User: The target is an archaeal SHSP domain-containing protein: MGIAEYVVRELMREFTSKTREFYEFVMPPVDIYEDGSDLVVVADMPGFKKEDIVVRVSGNILSVRATRDRPEPTGIVYWQQRPLKIDKKIPLPFSVAEEDVKATYKEGLLEIRVPLKGAVKIE
The starting nanobody, numbered sequentially, is: QVQLQESGGGLVQAGGSLRLSCAASGSTSSITVMGWYRQAPGKQRELLASIFWYGTTKYADSVKDRFTISRDNAKNTVYLQINSLKPEDTAVYYCNSEVFEGGRVQPDYWGQGTQVTVSS

Folding the sequences together gives this model.
């Protein structure tokens, strides 16, 4: 391996590590909308086990946390950007009781619903 | 902890109908989805219909014009009305539930199954 090749590989490894940390900070992408009498939060969380996903709420802040293990390939690794952890805080337009939160997780899609009860849209 | 008990299966002539029932007990307030599956001999288990706690229903394309899922919340019971039955509908029908509790989506719960046999 030449010196230039070694330097390029070291720069790529540092870049992908920084990029992974960025994705761990911003992931997952989330849509929030109303559907009937519910507020719906949908998050793309492919590749996590449902038993490793935790959904909590405190006041109006919905927390989605998850962790997973990194694959351990036997060959040369060139790129590793996939987040190993999720810790997302999602502000909701109203306060929610923990017992009112329900969620499902199917095919990498986390769907969280909370009732719009007591929420008054006077404006 | 959720327990599911299916009933209503049996032998029926082609063109006939059955209503399957699935009674849920235990932590039923934590159930988010109830569903019906079937498994014919030598085949994989297939999803037929689901009902979510917020009332929405979904159906497999193969049965959406003949099968209807419904729920009686007072009895914690989900029904599958299966109409215009064909011999290829012969299978063991299973009730399934998904539960959200303690901030987590729990593993699915399954009933024991009920046999539906359609004679020509």
């Amino acid at each position: 391996m030449g010196i230039a090749e070694y330097v390029v590989r070291e720069l790529m490894r540092e870049f992908t590590s920084k990029t992974r940390e960025f994705y761990e900070f911003v992931m997952p992408p989330v849509d929030i909308y109303e559907d009937g009498s519910d507020l719906v939060v949908v998050a793309d969380m492919p590749g996590f086990k449902k038993e490793d996903i935790v959904v909590r709420v405190s006041g109006n802040i919905l927390s989605v946390r998850a962790t997973r293990d990194r694959p351990e390939p036997t060959g040369i690794v060139y790129w590793q950007q996939r987040p190993l952890k999720i810790d997302k805080k999602i502000p909701l337009p109203f306060s929610v009781a923990e017992e009112d939160v329900k969620a499902t997780y199917k095919e990498g899609l986390l769907e969280i619903r909370v009732p719009l009860k007591g929420a008054v849209k006077i404006e | 902890q959720v327990q599911l008990q299916e009933s209503g299966g049996g032998l029926v002539q082609a063109g006939g109908s059955l209503r399957l029932s699935c009674a849920a007990s235990g932590s039923t307030s934590s159930i988010t989805v109830m569903g019906w599956y079937r498994q014919a001999p030598g085949k994989q288990r297939e999803l037929l219909a689901s009902i979510f706690w917020y009332g929405t229903t979904k159906y497999a394309d193969s049965v959406k014009d003949r099968f209807t899922i419904s729920r009686d919340n007072a009895k914690n019971t989900v029904y599958l009305q299966i109409n215009s039955l064909k011999p290829e509908d012969t299978a063991v029908y299973y009730c399934n539930s998904e539960v959200f509790e303690g901030g987590r989506v729990q593993p699915d719960y399954w009933g024991q199954g009920t046999q539906v046999t359609v004679s020509s």

Advisor: All structures and binding outcomes here are computed, not measured in a lab.

User: The first step substitutes T to V at position 32 and V to I at position 33, in CDR1. T32 rests against target K102, and V33 grazes target T104. What's the predicted binding outcome?

Advisor: An improvement, so both carry forward. V32 adds target T104, I33 meets target T104 and K106, and binder Q106 gains a backbone hydrogen bond to target K50. Extra nonpolar surface probably suits this strand, though neither substitution is isolated.

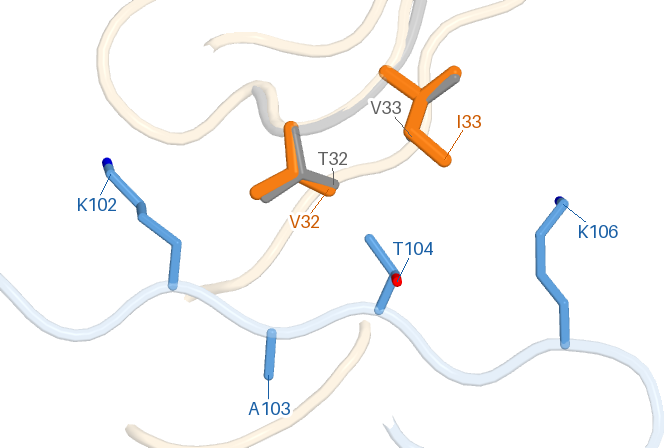
T32V and V33I beside target K102, T104 and K106, with old side chains gray, new ones orange and target residues blue. Dashes in these pictures mark polar contacts in a single prediction; only those that persist from model to model count as bonds in the text.

User: Take R to G at position 104, in CDR3, where arginine contacts target V54 and hydrogen-bonds to target E51's backbone. Is the target predicted to be held more firmly?

Advisor: No, far less firmly, with no reliable pose. Glycine removes the side chain and may loosen the loop.

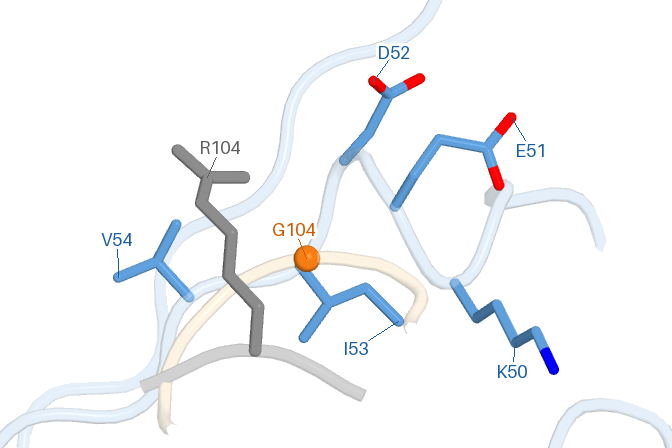
R104G, overlaid on the earlier pose, near target E51 and V54.

User: Report the expected outcome of I to E at position 33 with G to A at position 103. I33 touches target T104 and K106; G103 hydrogen-bonds to target V55, backbone to backbone.

Advisor: Likely much impaired, with placement uncertain. Losing nonpolar contact or crowding the backbone pairing could each contribute.

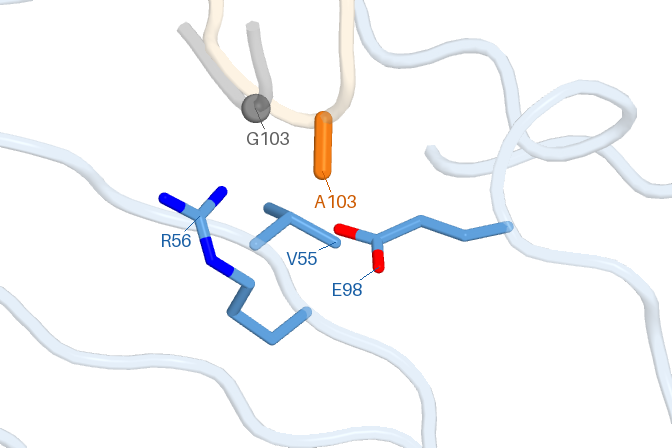
G103A near target V55 and R56.

User: Y54, in CDR2, hydrogen-bonds to target E111 and lies against target R113. Binder F100 contacts target V55, V101, K102 and A103. Which way do Y to K at position 54 and F to Y at position 100 push predicted binding?

Advisor: Sharply downward, leaving no dependable pose. Lysine may be repelled by target R113, or the added hydroxyl may suit the largely nonpolar patch poorly.

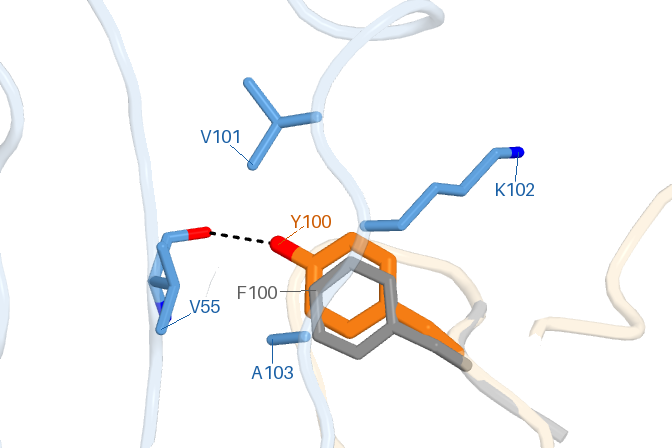
F100Y among target V55, V101, K102 and A103.

User: Does G to S at position 103, where the backbone pairs with target V55, make the modelled binder less effective?

Advisor: Yes, far less, and its position becomes uncertain. The pairing probably needs glycine's small size or backbone freedom, which would fit the alanine variant too.

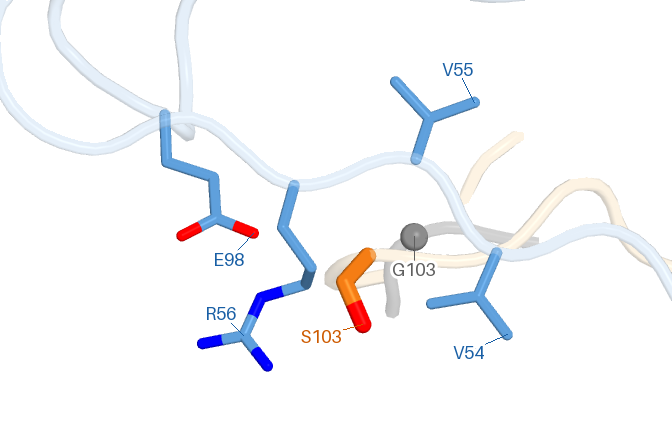
G103S near target V54, V55 and R56.

User: Binder V105 sits against target K50 and T104. Is the variant with V to N at position 105 predicted to bind worse than the running best?

Advisor: Yes, far worse, with no trustworthy pose. A polar amide probably cannot replace valine's nonpolar contact.

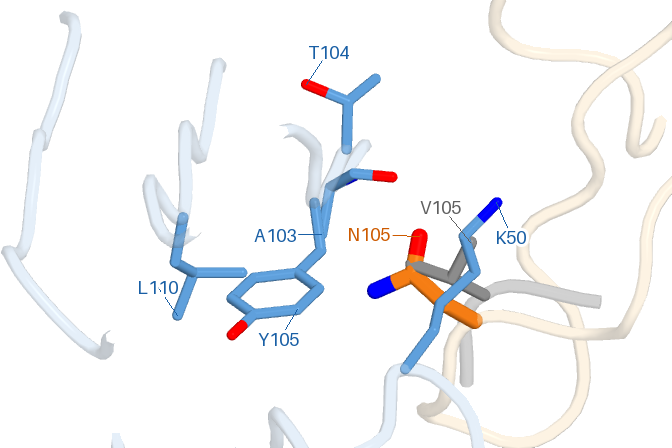
V105N near target K50, T104 and Y105.

User: What's the predicted outcome of F to Y at position 100 with R to I at position 104? F100 covers the patch around target V55; R104 reaches target E51 and V54.

Advisor: A large reduction, without a settled pose. Both substitutions hit positions changed in earlier losses, and their effects cannot be separated.

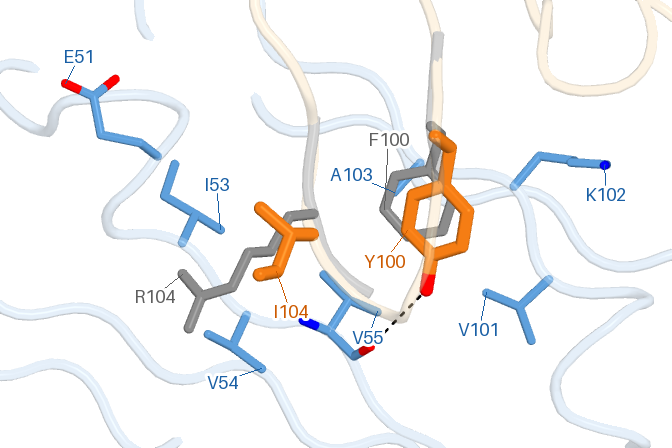
F100Y and R104I near target E51, V54, V55 and A103.

User: I'm curious whether Y to S at position 54 with E to R at position 98 firms up predicted binding. Y54 meets target E111 and R113; binder E98 forms a salt bridge with target K106.

Advisor: No, it weakens greatly, and the pose is unresolved. Serine lacks the ring's reach, and arginine would face a like charge; either might be responsible.

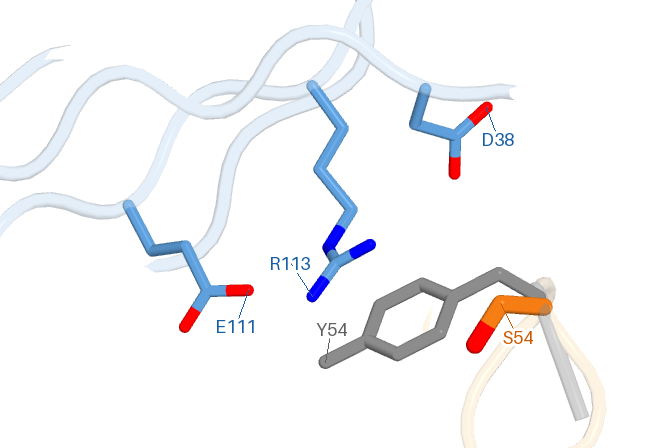
Y54S, overlaid on the earlier pose, near target E111 and R113.

User: Report the expected outcome of S to G at position 29 with R to Y at position 104. S29 makes a backbone hydrogen bond to target K102; R104 contacts target E51 and V54.

Advisor: Likely much impaired, with no clear placement. Every replacement of R104 has accompanied a large loss, suggesting its long, charged side chain matters, though G29 may contribute.

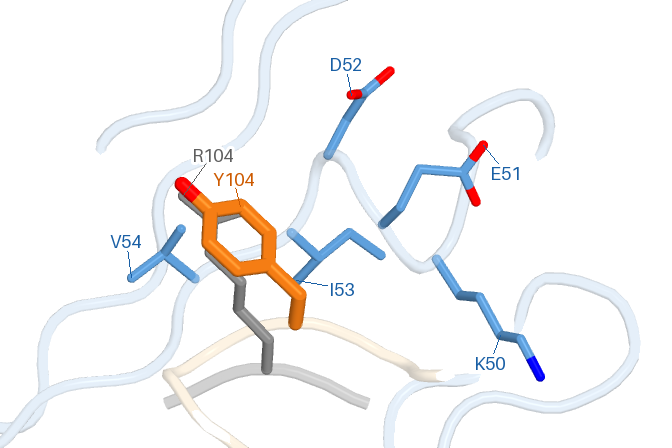
R104Y, overlaid on the earlier pose, near target E51 and V54.

User: Which way do Y to L at position 54 and D to L at position 108 push predicted binding? Y54 engages target E111 and R113; D108 forms a salt bridge with target K50.

Advisor: Steeply downward, with no credible pose. Leucine can make neither the hydrogen bond nor the salt bridge, and either loss could matter.

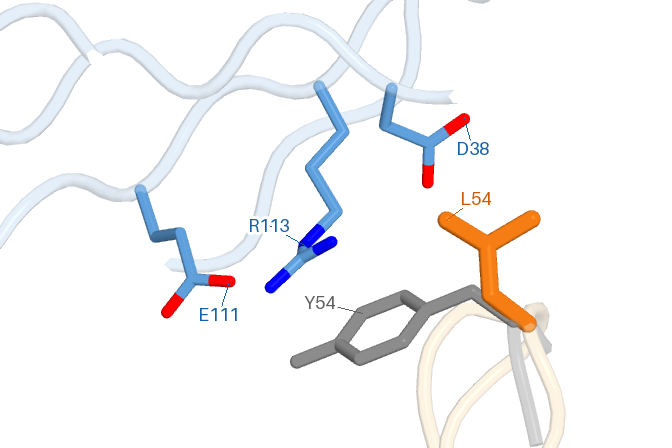
Y54L, overlaid on the earlier pose, near target E111 and R113.

User: Binder F52, in CDR2, has no consistent target contact. Does F to Y at position 52 make the modelled binder less effective?

Advisor: No, more effective, and Y52 joins the running best. It brushes target T104 and K106. The hydroxyl may suit these polar neighbours, but such light contact hardly explains the gain.

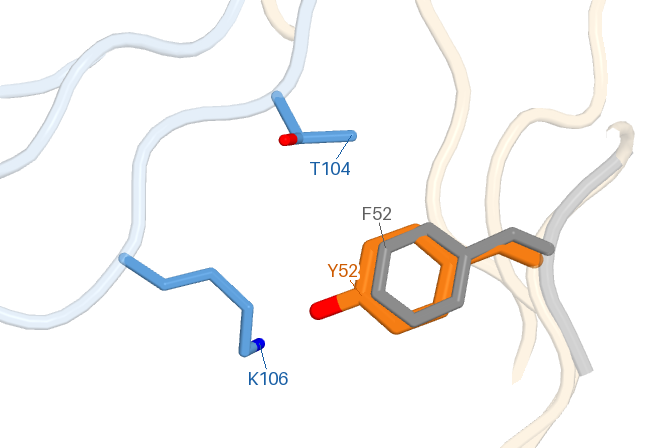
F52Y beside target T104 and K106.

User: Is G to S at position 102 with V to N at position 105 predicted to bind worse? G102 has a backbone hydrogen bond to target R56; V105 touches target K50 and T104.

Advisor: Yes, far worse, with the pose in doubt. N105 already caused a large loss alone, so this says little about S102.

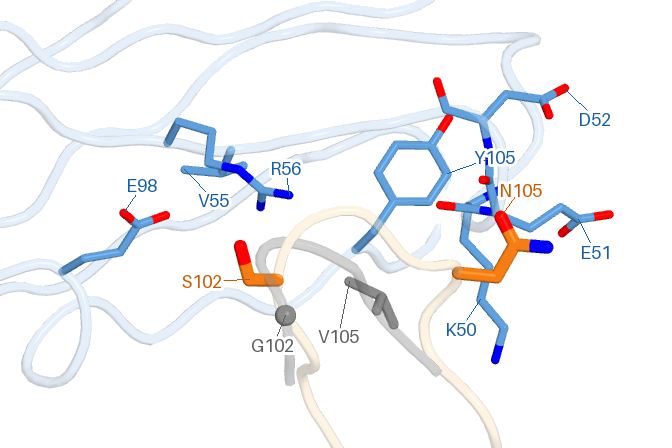
G102S and V105N, overlaid on the earlier pose, near target K50, R56 and Y105.

User: What's the predicted outcome of S to Y at position 29, whose backbone hydrogen bond goes to target K102?

Advisor: A large reduction, and no reliable placement. The bulky ring may distort CDR1, though the contacts don't establish that.

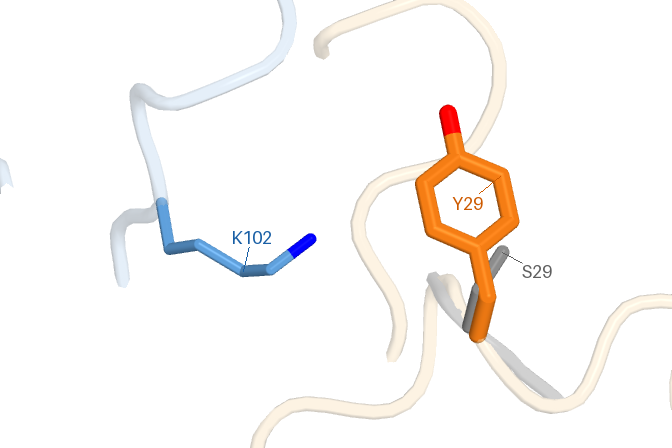
S29Y, overlaid on the earlier pose, near target K102.

User: Does V to F at position 105, where valine meets target K50 and T104, leave the target more firmly bound in the prediction?

Advisor: Yes, more firmly, so F105 is kept. It retains both contacts and adds target I53, A103, Y105 and L110. Binder E98 gains a salt bridge with target K50, while binder R104 loses its hydrogen bond to target E51. The ring seems to fill a hydrophobic pocket that valine only partly occupies and asparagine suits poorly.

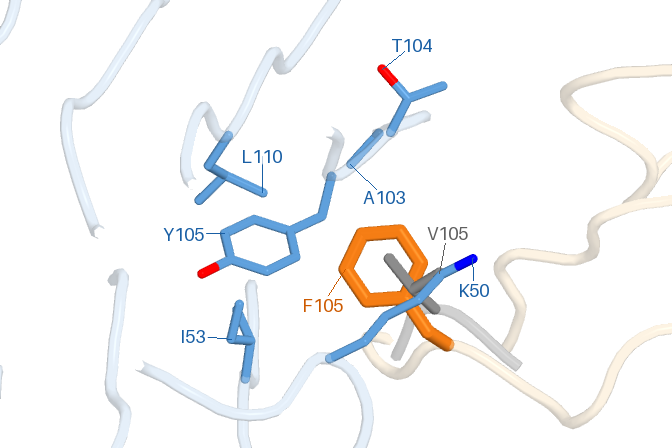
V105F among target K50, I53, A103, T104, Y105 and L110.

User: Report the expected outcome of V to T at position 32 with I to V at position 33, restoring the starting residues. V32 contacts target K102 and T104; I33 contacts target T104.

Advisor: Likely much impaired. T32 keeps only target K102, while V33 still touches target T104. This supports the value of the more nonpolar pair, although the contact change looks small for such a drop.

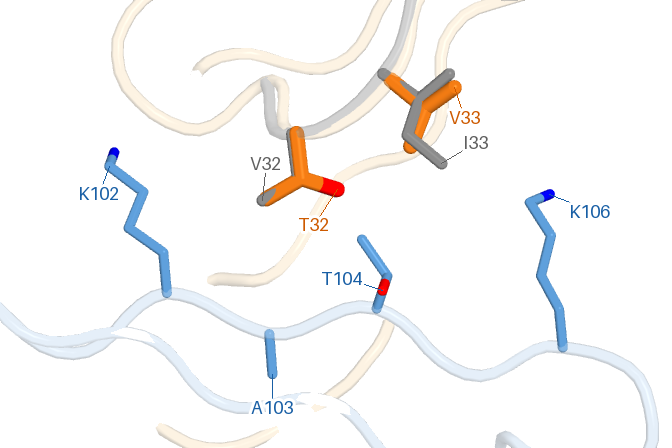
V32T and I33V beside target K102, T104 and K106.

User: Which way does I to E at position 33 alone push predicted binding? I33 lies against target T104.

Advisor: Downward. E33 forms a salt bridge with target K106 but gives up target T104. Apparently the charge pair doesn't repay the lost nonpolar contact.

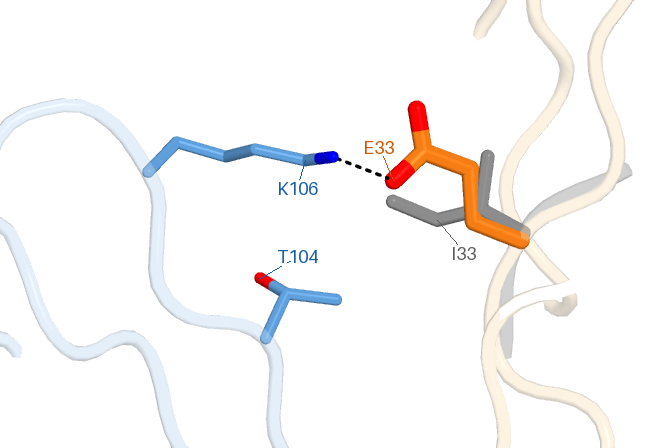
I33E beside target T104 and K106.

User: Does F to N at position 100 make the modelled binder less effective? The ring contacts target V55, V101, K102 and A103.

Advisor: Yes, less effective. N100 touches target A103 and hydrogen-bonds to its backbone, but loses the other contacts. As the tyrosine variants also hint, this patch seems to prefer a wholly nonpolar ring.

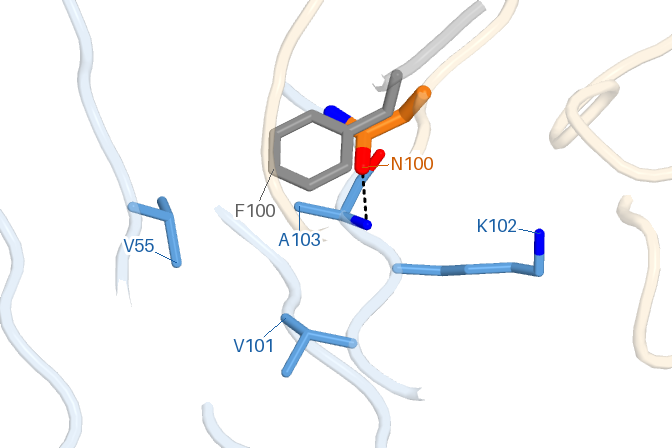
F100N among target V55, V101, K102 and A103.

User: Which design is best overall, and what does this target want?

Advisor: The best carries V32, I33, Y52 and F105, and is predicted to bind far better than the start, with a confident interface: QVQLQESGGGLVQAGGSLRLSCAASGSTSSIVIMGWYRQAPGKQRELLASIYWYGTTKYADSVKDRFTISRDNAKNTVYLQINSLKPEDTAVYYCNSEVFEGGRFQPDYWGQGTQVTVSS

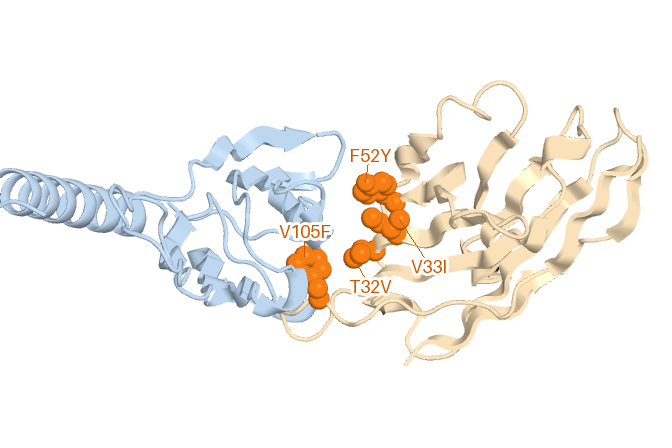
The final complex, target pale blue and binder pale orange, with side chains that differ from the start as orange spheres.

The predictions favor nonpolar coverage of the target strand from K102 to Y105. In the binder, that means phenylalanines at 100 and 105, and the V32 and I33 pair against target T104, with Y52 alongside. They also favor glycine at binder 103 for backbone pairing with target V55, arginine at 104 against target V54, and serine at 29.

Around that core, binder W53 rests on target K102 and R113, binder Y54 meets target E111 and R113, and binder E98 pairs with target K50 and K106. These look worth keeping, though W53 is untested and the other two change only in combinations.

The predictions disfavor polar replacements at binder 33, 100 and 105, even where a new salt bridge or hydrogen bond forms, along with a side chain at 103, removal of R104 and a bulky ring at 29.